Client: The target is an HPt domain-containing protein from Cyanophyceae: MSSNIPINLEYLNQISDGDEEFELELLNLFIEDAKQHLAVAEAAIKTQDFKTLEREAHHIKGSSGNVGAQTMQTVAYALEQQSLKQSLEEVPEKIESLKSYLQEIEVFVANR

The starting minibinder is: QDEEKLEKFEDFLEDLVEELAKSSSEEAIRAAVRDFYRFFKDTKDLLGEDELPAIHKAVRDFLLLFIVADRREEEEEEERRRQQ

Backbone model:
Amino acid sequence: MSSNIPINLEYLNQISDGDEEFELELLNLFIEDAKQHLAVAEAAIKTQDFKTLEREAHHIKGSSGNVGAQTMQTVAYALEQQSLKQSLEEVPEKIESLKSYLQEIEVFVANR
Amino acid sequence: QDEEKLEKFEDFLEDLVEELAKSSSEEAIRAAVRDFYRFFKDTKDLLGEDELPAIHKAVRDFLLLFIVADRREEEEEEERRRQQ
């Protein structure tokens, strides 16, 4: 059972200059934003809207990188690449992984 | 008084966004966002309950812009590498 969350806390601390309230607010906003974009991506699967899927994955990749969510950034990049290939292979699995990582971050923020 | 404080705060945000859009480095953007958040923390106790929700929304919107803004700098760096 891993106690690590999918956030590079050292990076987050560097960009916040040690301001924990700023770190937590940034994480809360990231969670809200990523959930909205993930919901759009998930709906795009049903209609095989690869252009929308690519756009949403690209957004999540960028925002993940900006808050130090490197594991999520990697998964979002892979999701973006599948979308560019117009392939749904492993796409639902990648979306579920992103949801799971967001849940871990939510728990971390809630316990701080 | 309270409306003047809100207008001043909104003006500060607008000026900051304009400055960030003009070609700030990633480091400068991070410092500006951090300074803005500290300014908000230092001043929020001076605001009434009626004003705080609107200010908090403006702060959230600005922080969200920060999350997106770093993408531009990454794209510019990739372009520079391709031009070598």

Consultant: All structures and binding effects here are model predictions, so experiments might show otherwise.

Client: Does changing binder Arg34 to His and Leu63 to Met favour binding or disfavour it?

Consultant: It is predicted to favour it, and this candidate becomes the parent sequence. The starting design has no reliable placement. Now His34 hydrogen-bonds to target Asp19 and rests against Phe22, while Met63 lies against target Phe22, Glu25, Leu26 and Leu29. Flexible methionine plausibly suits that largely nonpolar patch, but either substitution could be responsible.

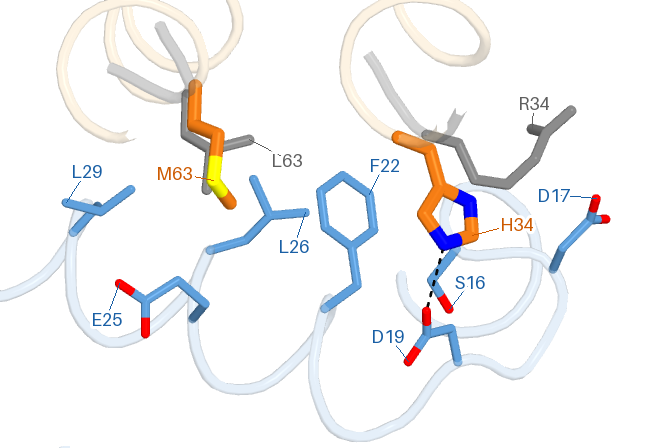
Arg34 to His and Leu63 to Met near target Asp19, Phe22 and Leu26, with old side chains gray, new ones orange and target residues blue. The close-ups each come from a single predicted structure, whose polar contacts are dashed; the text follows the consensus of the predictions, so the two can differ.

Client: My colleague thinks Ile67 to Ser weakens binding. Is that true?

Consultant: Yes, predicted binding is far weaker. Binder Ile67 nestles among target Leu26, Leu29, Phe30, Ser63 and Val67, its backbone hydrogen-bonding to Asn66. Small, polar serine probably cannot fill that site, and the candidate has no convincing placement.

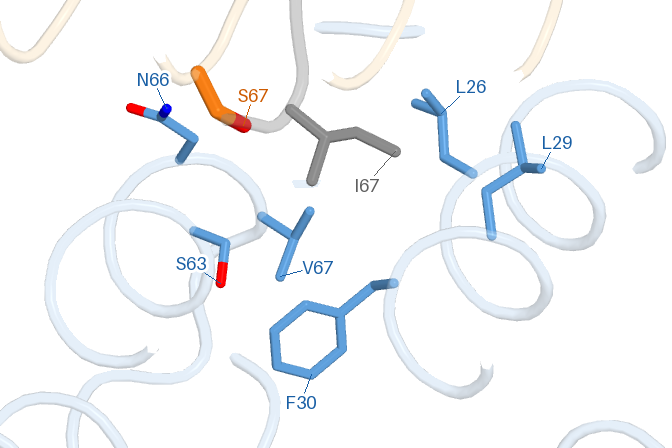
Ile67 to Ser, overlaid on the parent pose near target Leu26, Phe30 and Val67.

Client: We are deciding what to keep. Should Tyr37 to Val with Ile67 to Pro bind worse?

Consultant: Yes, it is expected to be far worse, with no dependable pose. Binder Tyr37 lies against target Glu21, Phe22 and Glu25. Valine has less reach, and proline may distort the helix carrying position 67; their effects cannot be separated.

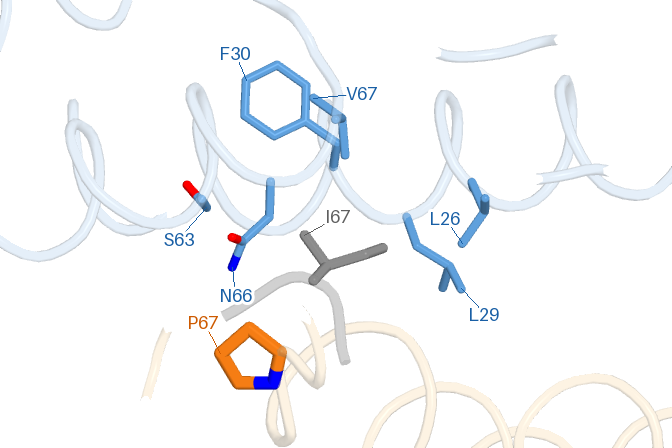
Ile67 to Pro, overlaid on the parent pose near target Leu29, Phe30 and Asn66.

Client: Rate Glu26 to Phe as positive, negative or null for affinity.

Consultant: Positive, by prediction, and it is carried forward. Binder Glu26 has no stable contact, whereas the ring meets target Asn66, perhaps burying more surface. Binder Arg30 also gains a salt bridge to target Asp17.

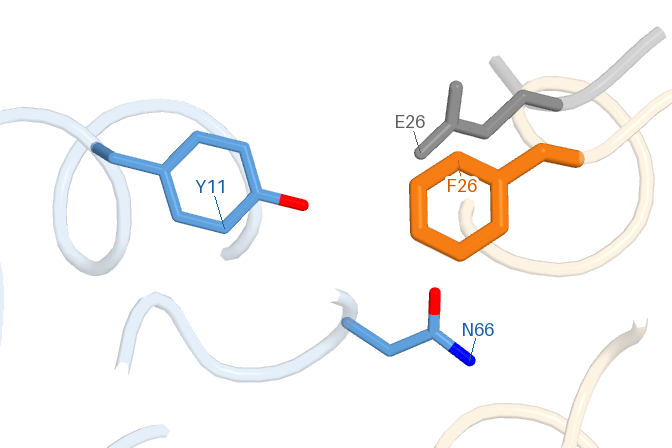
Glu26 to Phe near target Tyr11 and Asn66.

Client: With Val33 to Ser, Arg60 to Ala and Ile67 to Met, is binding tighter or looser?

Consultant: Looser, as modelled, so the parent sequence stays. Ser33 only grazes target Phe22, which valine sits against. Ala60 loses salt bridges to target Glu25 and Glu32. Met67 reaches target Asp33 but gives up Leu26 and Ser63. Any of these could contribute.

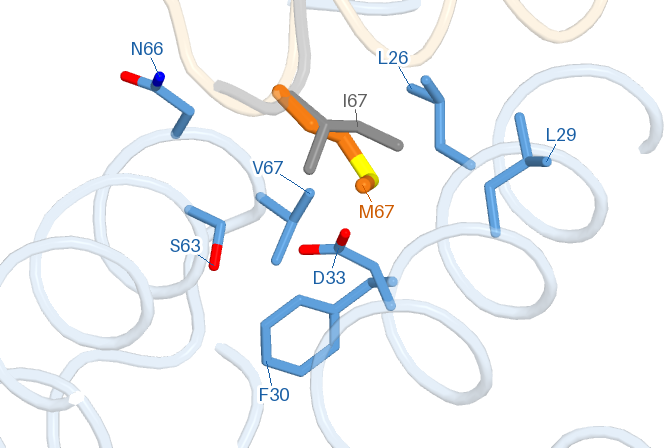
Ile67 to Met near target Leu29, Phe30 and Asp33.

Client: Does Arg30 to Glu with Ile67 to Gln favour binding?

Consultant: The prediction strongly disfavours it, leaving the binder's placement uncertain. Binder Arg30 hydrogen-bonds to the backbone of target Ile15 and pairs with Asp17, which would probably repel glutamate. Gln67 also brings a polar amide to a mostly hydrophobic site.

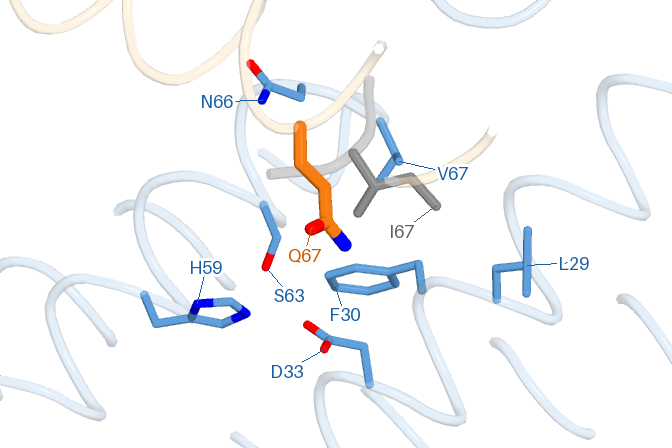
Ile67 to Gln, overlaid on the parent pose near target Leu29, Phe30 and Val67.

Client: Does Arg60 to Gln bind more poorly, as my colleague suspects?

Consultant: No, it is predicted to bind more strongly, and it joins the parent sequence. The salt bridges to target Glu25 and Glu32 give way to a hydrogen bond with Glu25, while contact with Leu29 remains. Binder His56 also gains a hydrogen bond to target Glu25. A shorter, neutral side chain may simply fit better, even beside acidic residues.

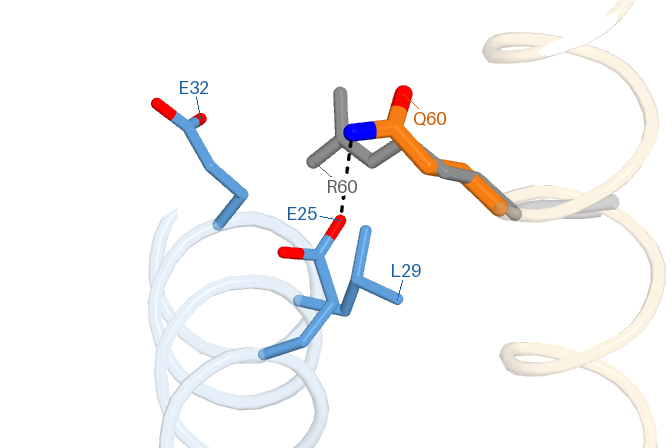
Arg60 to Gln near target Glu25, Leu29 and Glu32.

Client: Should Tyr37 to Ser bind worse than that parent sequence?

Consultant: Yes, far worse in the prediction. Ser37 still touches target Phe22 and hydrogen-bonds to the Ser16 backbone, but loses Glu21, and the binder shifts. Binder Lys44 and Phe66 gain contacts with target Glu21 and Asn66, respectively, while binder Arg30 and His34 lose their polar links to target Ile15, Asp17 and Asp19. The ring seems to hold its helix in position.

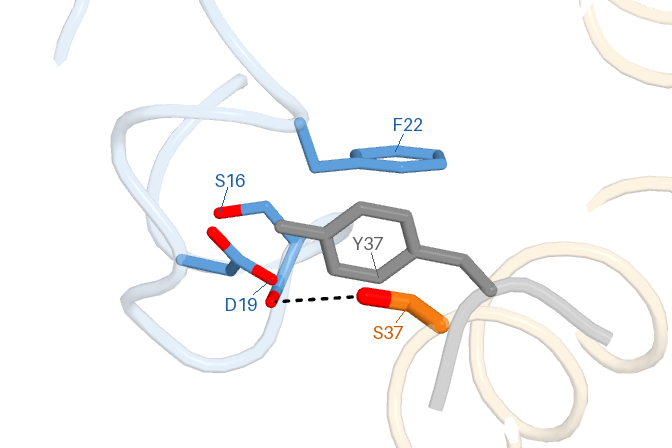
Tyr37 to Ser near target Ser16, Asp19 and Phe22, with the parent overlaid on the new pose.

Client: How would you rate Lys41 to Met with Ala69 to Ile for affinity?

Consultant: Positive, as computed, and both are kept. Position 41 gives up salt bridges to target Asp19 and Glu21, but binder Arg38 now pairs with Asp19, and binder Tyr37 hydrogen-bonds to the Glu21 backbone. Position 69 keeps its backbone hydrogen bond to target Asn66. The benefit may be indirect, and neither substitution can be singled out.

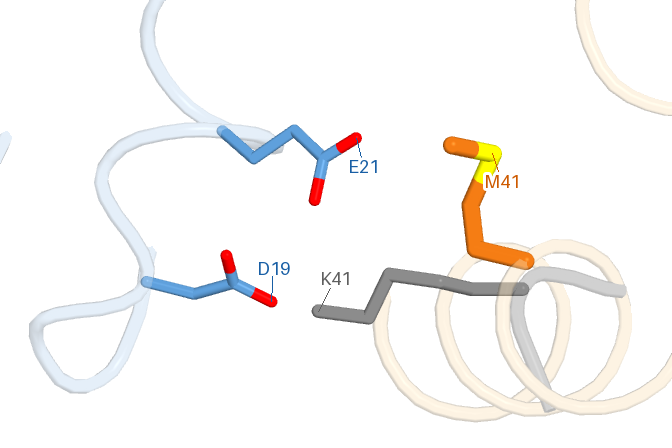
Lys41 to Met near target Asp19 and Glu21.

Client: Does Asp2 to Ala bind more tightly or more loosely?

Consultant: Neither; predicted binding is about the same, so the parent sequence stands. Neither side chain has a lasting target contact. Binder Ile67 loses touch with target Ser63, apparently at little cost.

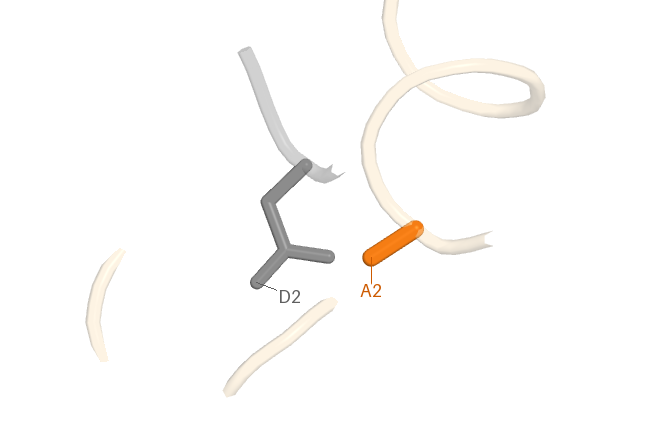
Asp2 to Ala, with the parent overlaid on the new pose and no target residue nearby.

Client: Do Val33 to Leu, His34 to Lys and Asp70 to Glu together favour binding?

Consultant: They are predicted to disfavour it heavily, and no trustworthy pose emerges. Leucine may crowd target Phe22, and lysine may not reproduce histidine's fit against target Asp19 and Phe22. Binder Asp70 only brushes target His58, though its substitution cannot be ruled out as a cause.

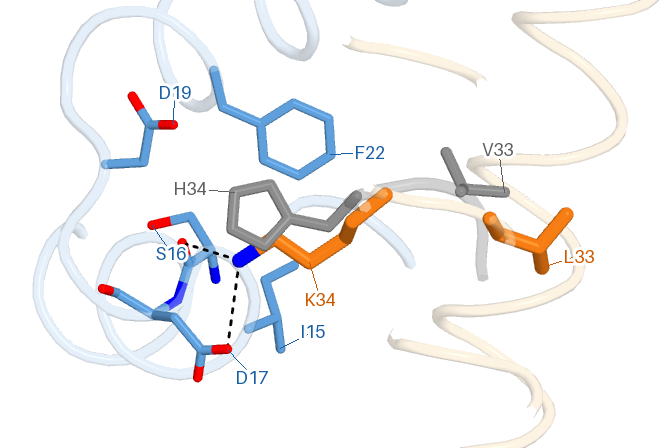
His34 to Lys and Val33 to Leu near target Asp17, Asp19 and Phe22.

Client: My colleague expects poorer binding from Phe9 to Ile, Leu13 to Tyr and Tyr37 to Phe. Do you agree?

Consultant: No, modelled binding is stronger, and all three are carried forward. Phe37 loses the hydrogen bond to the target Glu21 backbone but still lies against Glu21, Phe22 and Glu25, suggesting the ring matters more than the hydroxyl. Binder positions 9 and 13 make no steady target contact before or after. The contacts do not explain the gain.

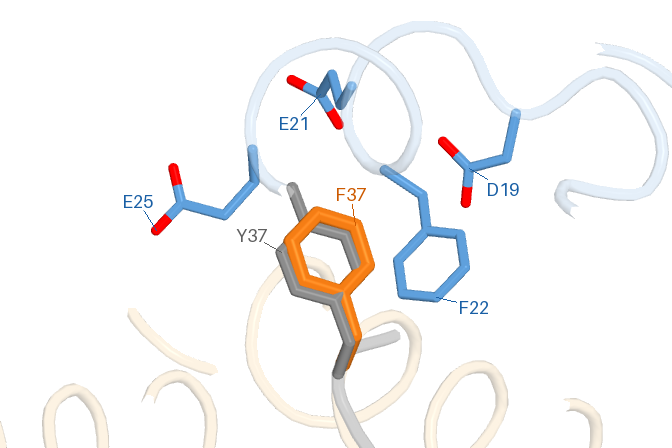
Tyr37 to Phe near target Glu21, Phe22 and Glu25.

Client: Should we expect worse binding from Arg38 to Ile with Arg72 to Lys?

Consultant: Yes, the prediction is far worse, without a reliable placement. Isoleucine cannot replace the salt bridges from binder Arg38 to target Asp19 and Glu21. That seems the likelier cause, since binder Arg72 only skims target His58, but it is not isolated.

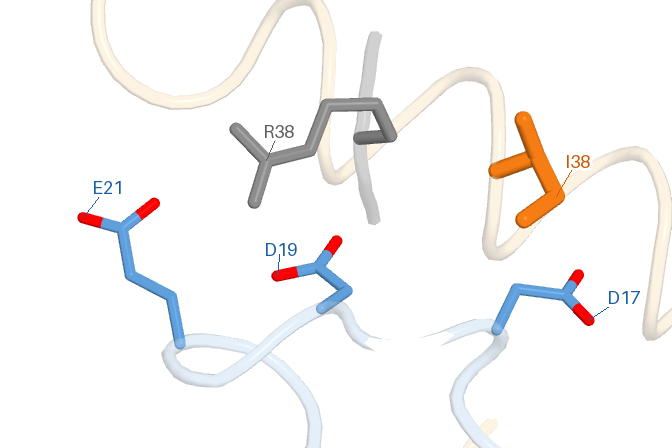
Arg38 to Ile, overlaid on the parent pose near target Asp17, Asp19 and Glu21.

Client: Rate Gln60 to Leu with Arg71 to Glu for affinity.

Consultant: Strongly negative, by prediction, with the pose left in doubt. Leucine cannot form glutamine's hydrogen bond to target Glu25. Binder Arg71 rests against target Asn66, and reversing its charge may also be unwelcome on this acidic target.

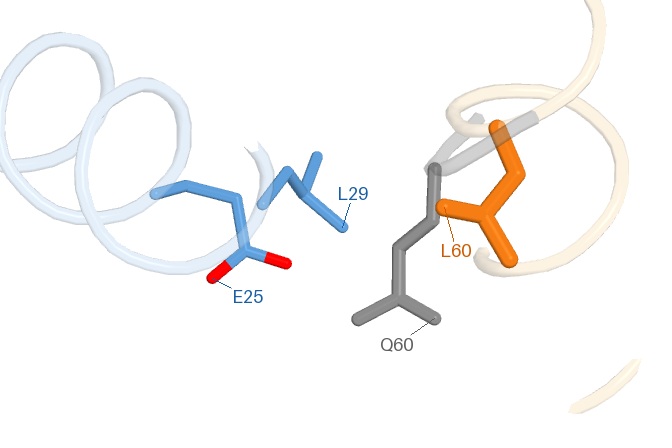
Gln60 to Leu, overlaid on the parent pose near target Glu25 and Leu29.

Client: Is binding tighter or looser with Lys5 to Ala, Leu6 to Val, Leu65 to Arg and Glu75 to Arg?

Consultant: Tighter, as modelled, making this the parent sequence. None of these binder positions steadily touches the target before or after, so the contacts offer no explanation.

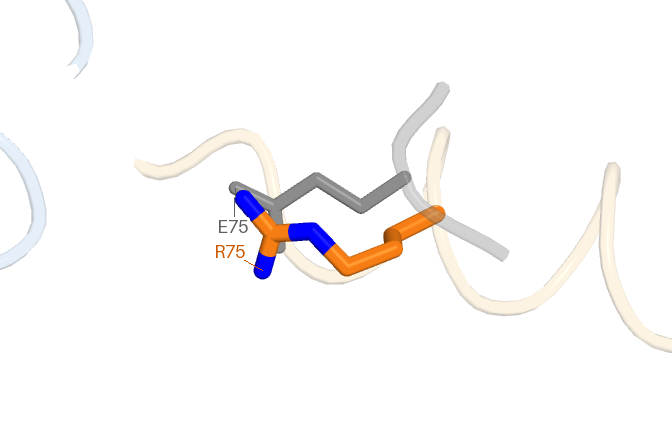
Glu75 to Arg, with no target residue close enough to draw.

Client: Does Gln60 to Ser with Arg71 to Asn favour binding or disfavour it?

Consultant: It is predicted to disfavour it, and neither is kept. Ser60 loses the hydrogen bond to target Glu25 and scarcely reaches Leu29, while Asn71 only grazes target Asn66. Both side chains may be too short.

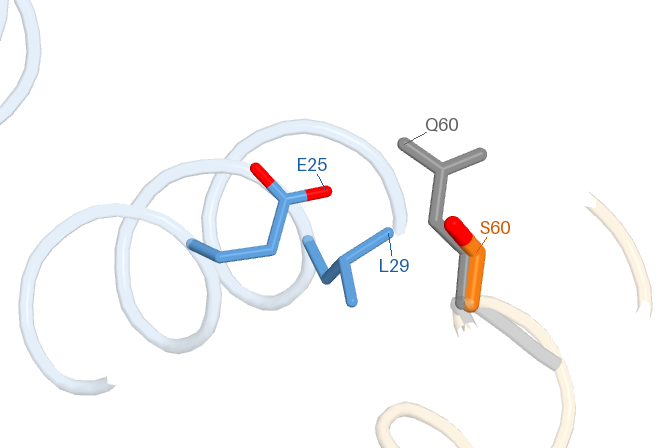
Gln60 to Ser near target Glu25 and Leu29.

Client: Which candidate is best overall?

Consultant: The current parent sequence, predicted to bind far better than the start, with a confidently modelled interface. It carries Ala5, Val6, Ile9, Tyr13, Phe26, His34, Phe37, Met41, Gln60, Met63, Arg65, Ile69 and Arg75.

Its sequence is: QDEEAVEKIEDFYEDLVEELAKSSSFEAIRAAVHDFFRFFMDTKDLLGEDELPAIHKAVQDFMLRFIVIDRREEREEEERRRQQ

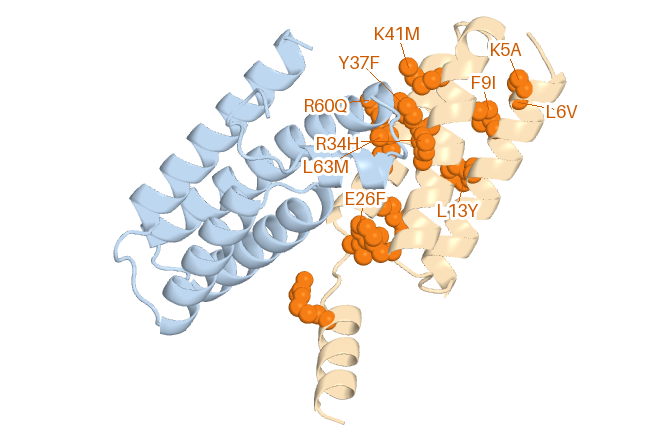
The final complex, with the target pale blue, the binder pale orange and side chains that differ from the start as orange spheres.

Client: What does this target want from a binder?

Consultant: The predictions favour a hydrophobic centre: binder Ile67 against target Leu26, Leu29, Phe30 and Val67, with binder Met63, Val33 and an aromatic ring at 37 around target Phe22.

Around that centre, they favour polar partners for the target's acids: binder Arg30 for Asp17, His34 for Asp19, Arg38 for Asp19 and Glu21, and Gln60 for Glu25. Binder Phe26, Arg71 and the backbone at 67 and 69 meet target Asn66.

They argue most directly against serine at binder position 37 or 67. Other replacements of Ile67, removing the arginines at 30, 38 or 71, replacing Val33 or His34, and small or nonpolar residues at 60 also look unfavourable, though that evidence comes from combined substitutions.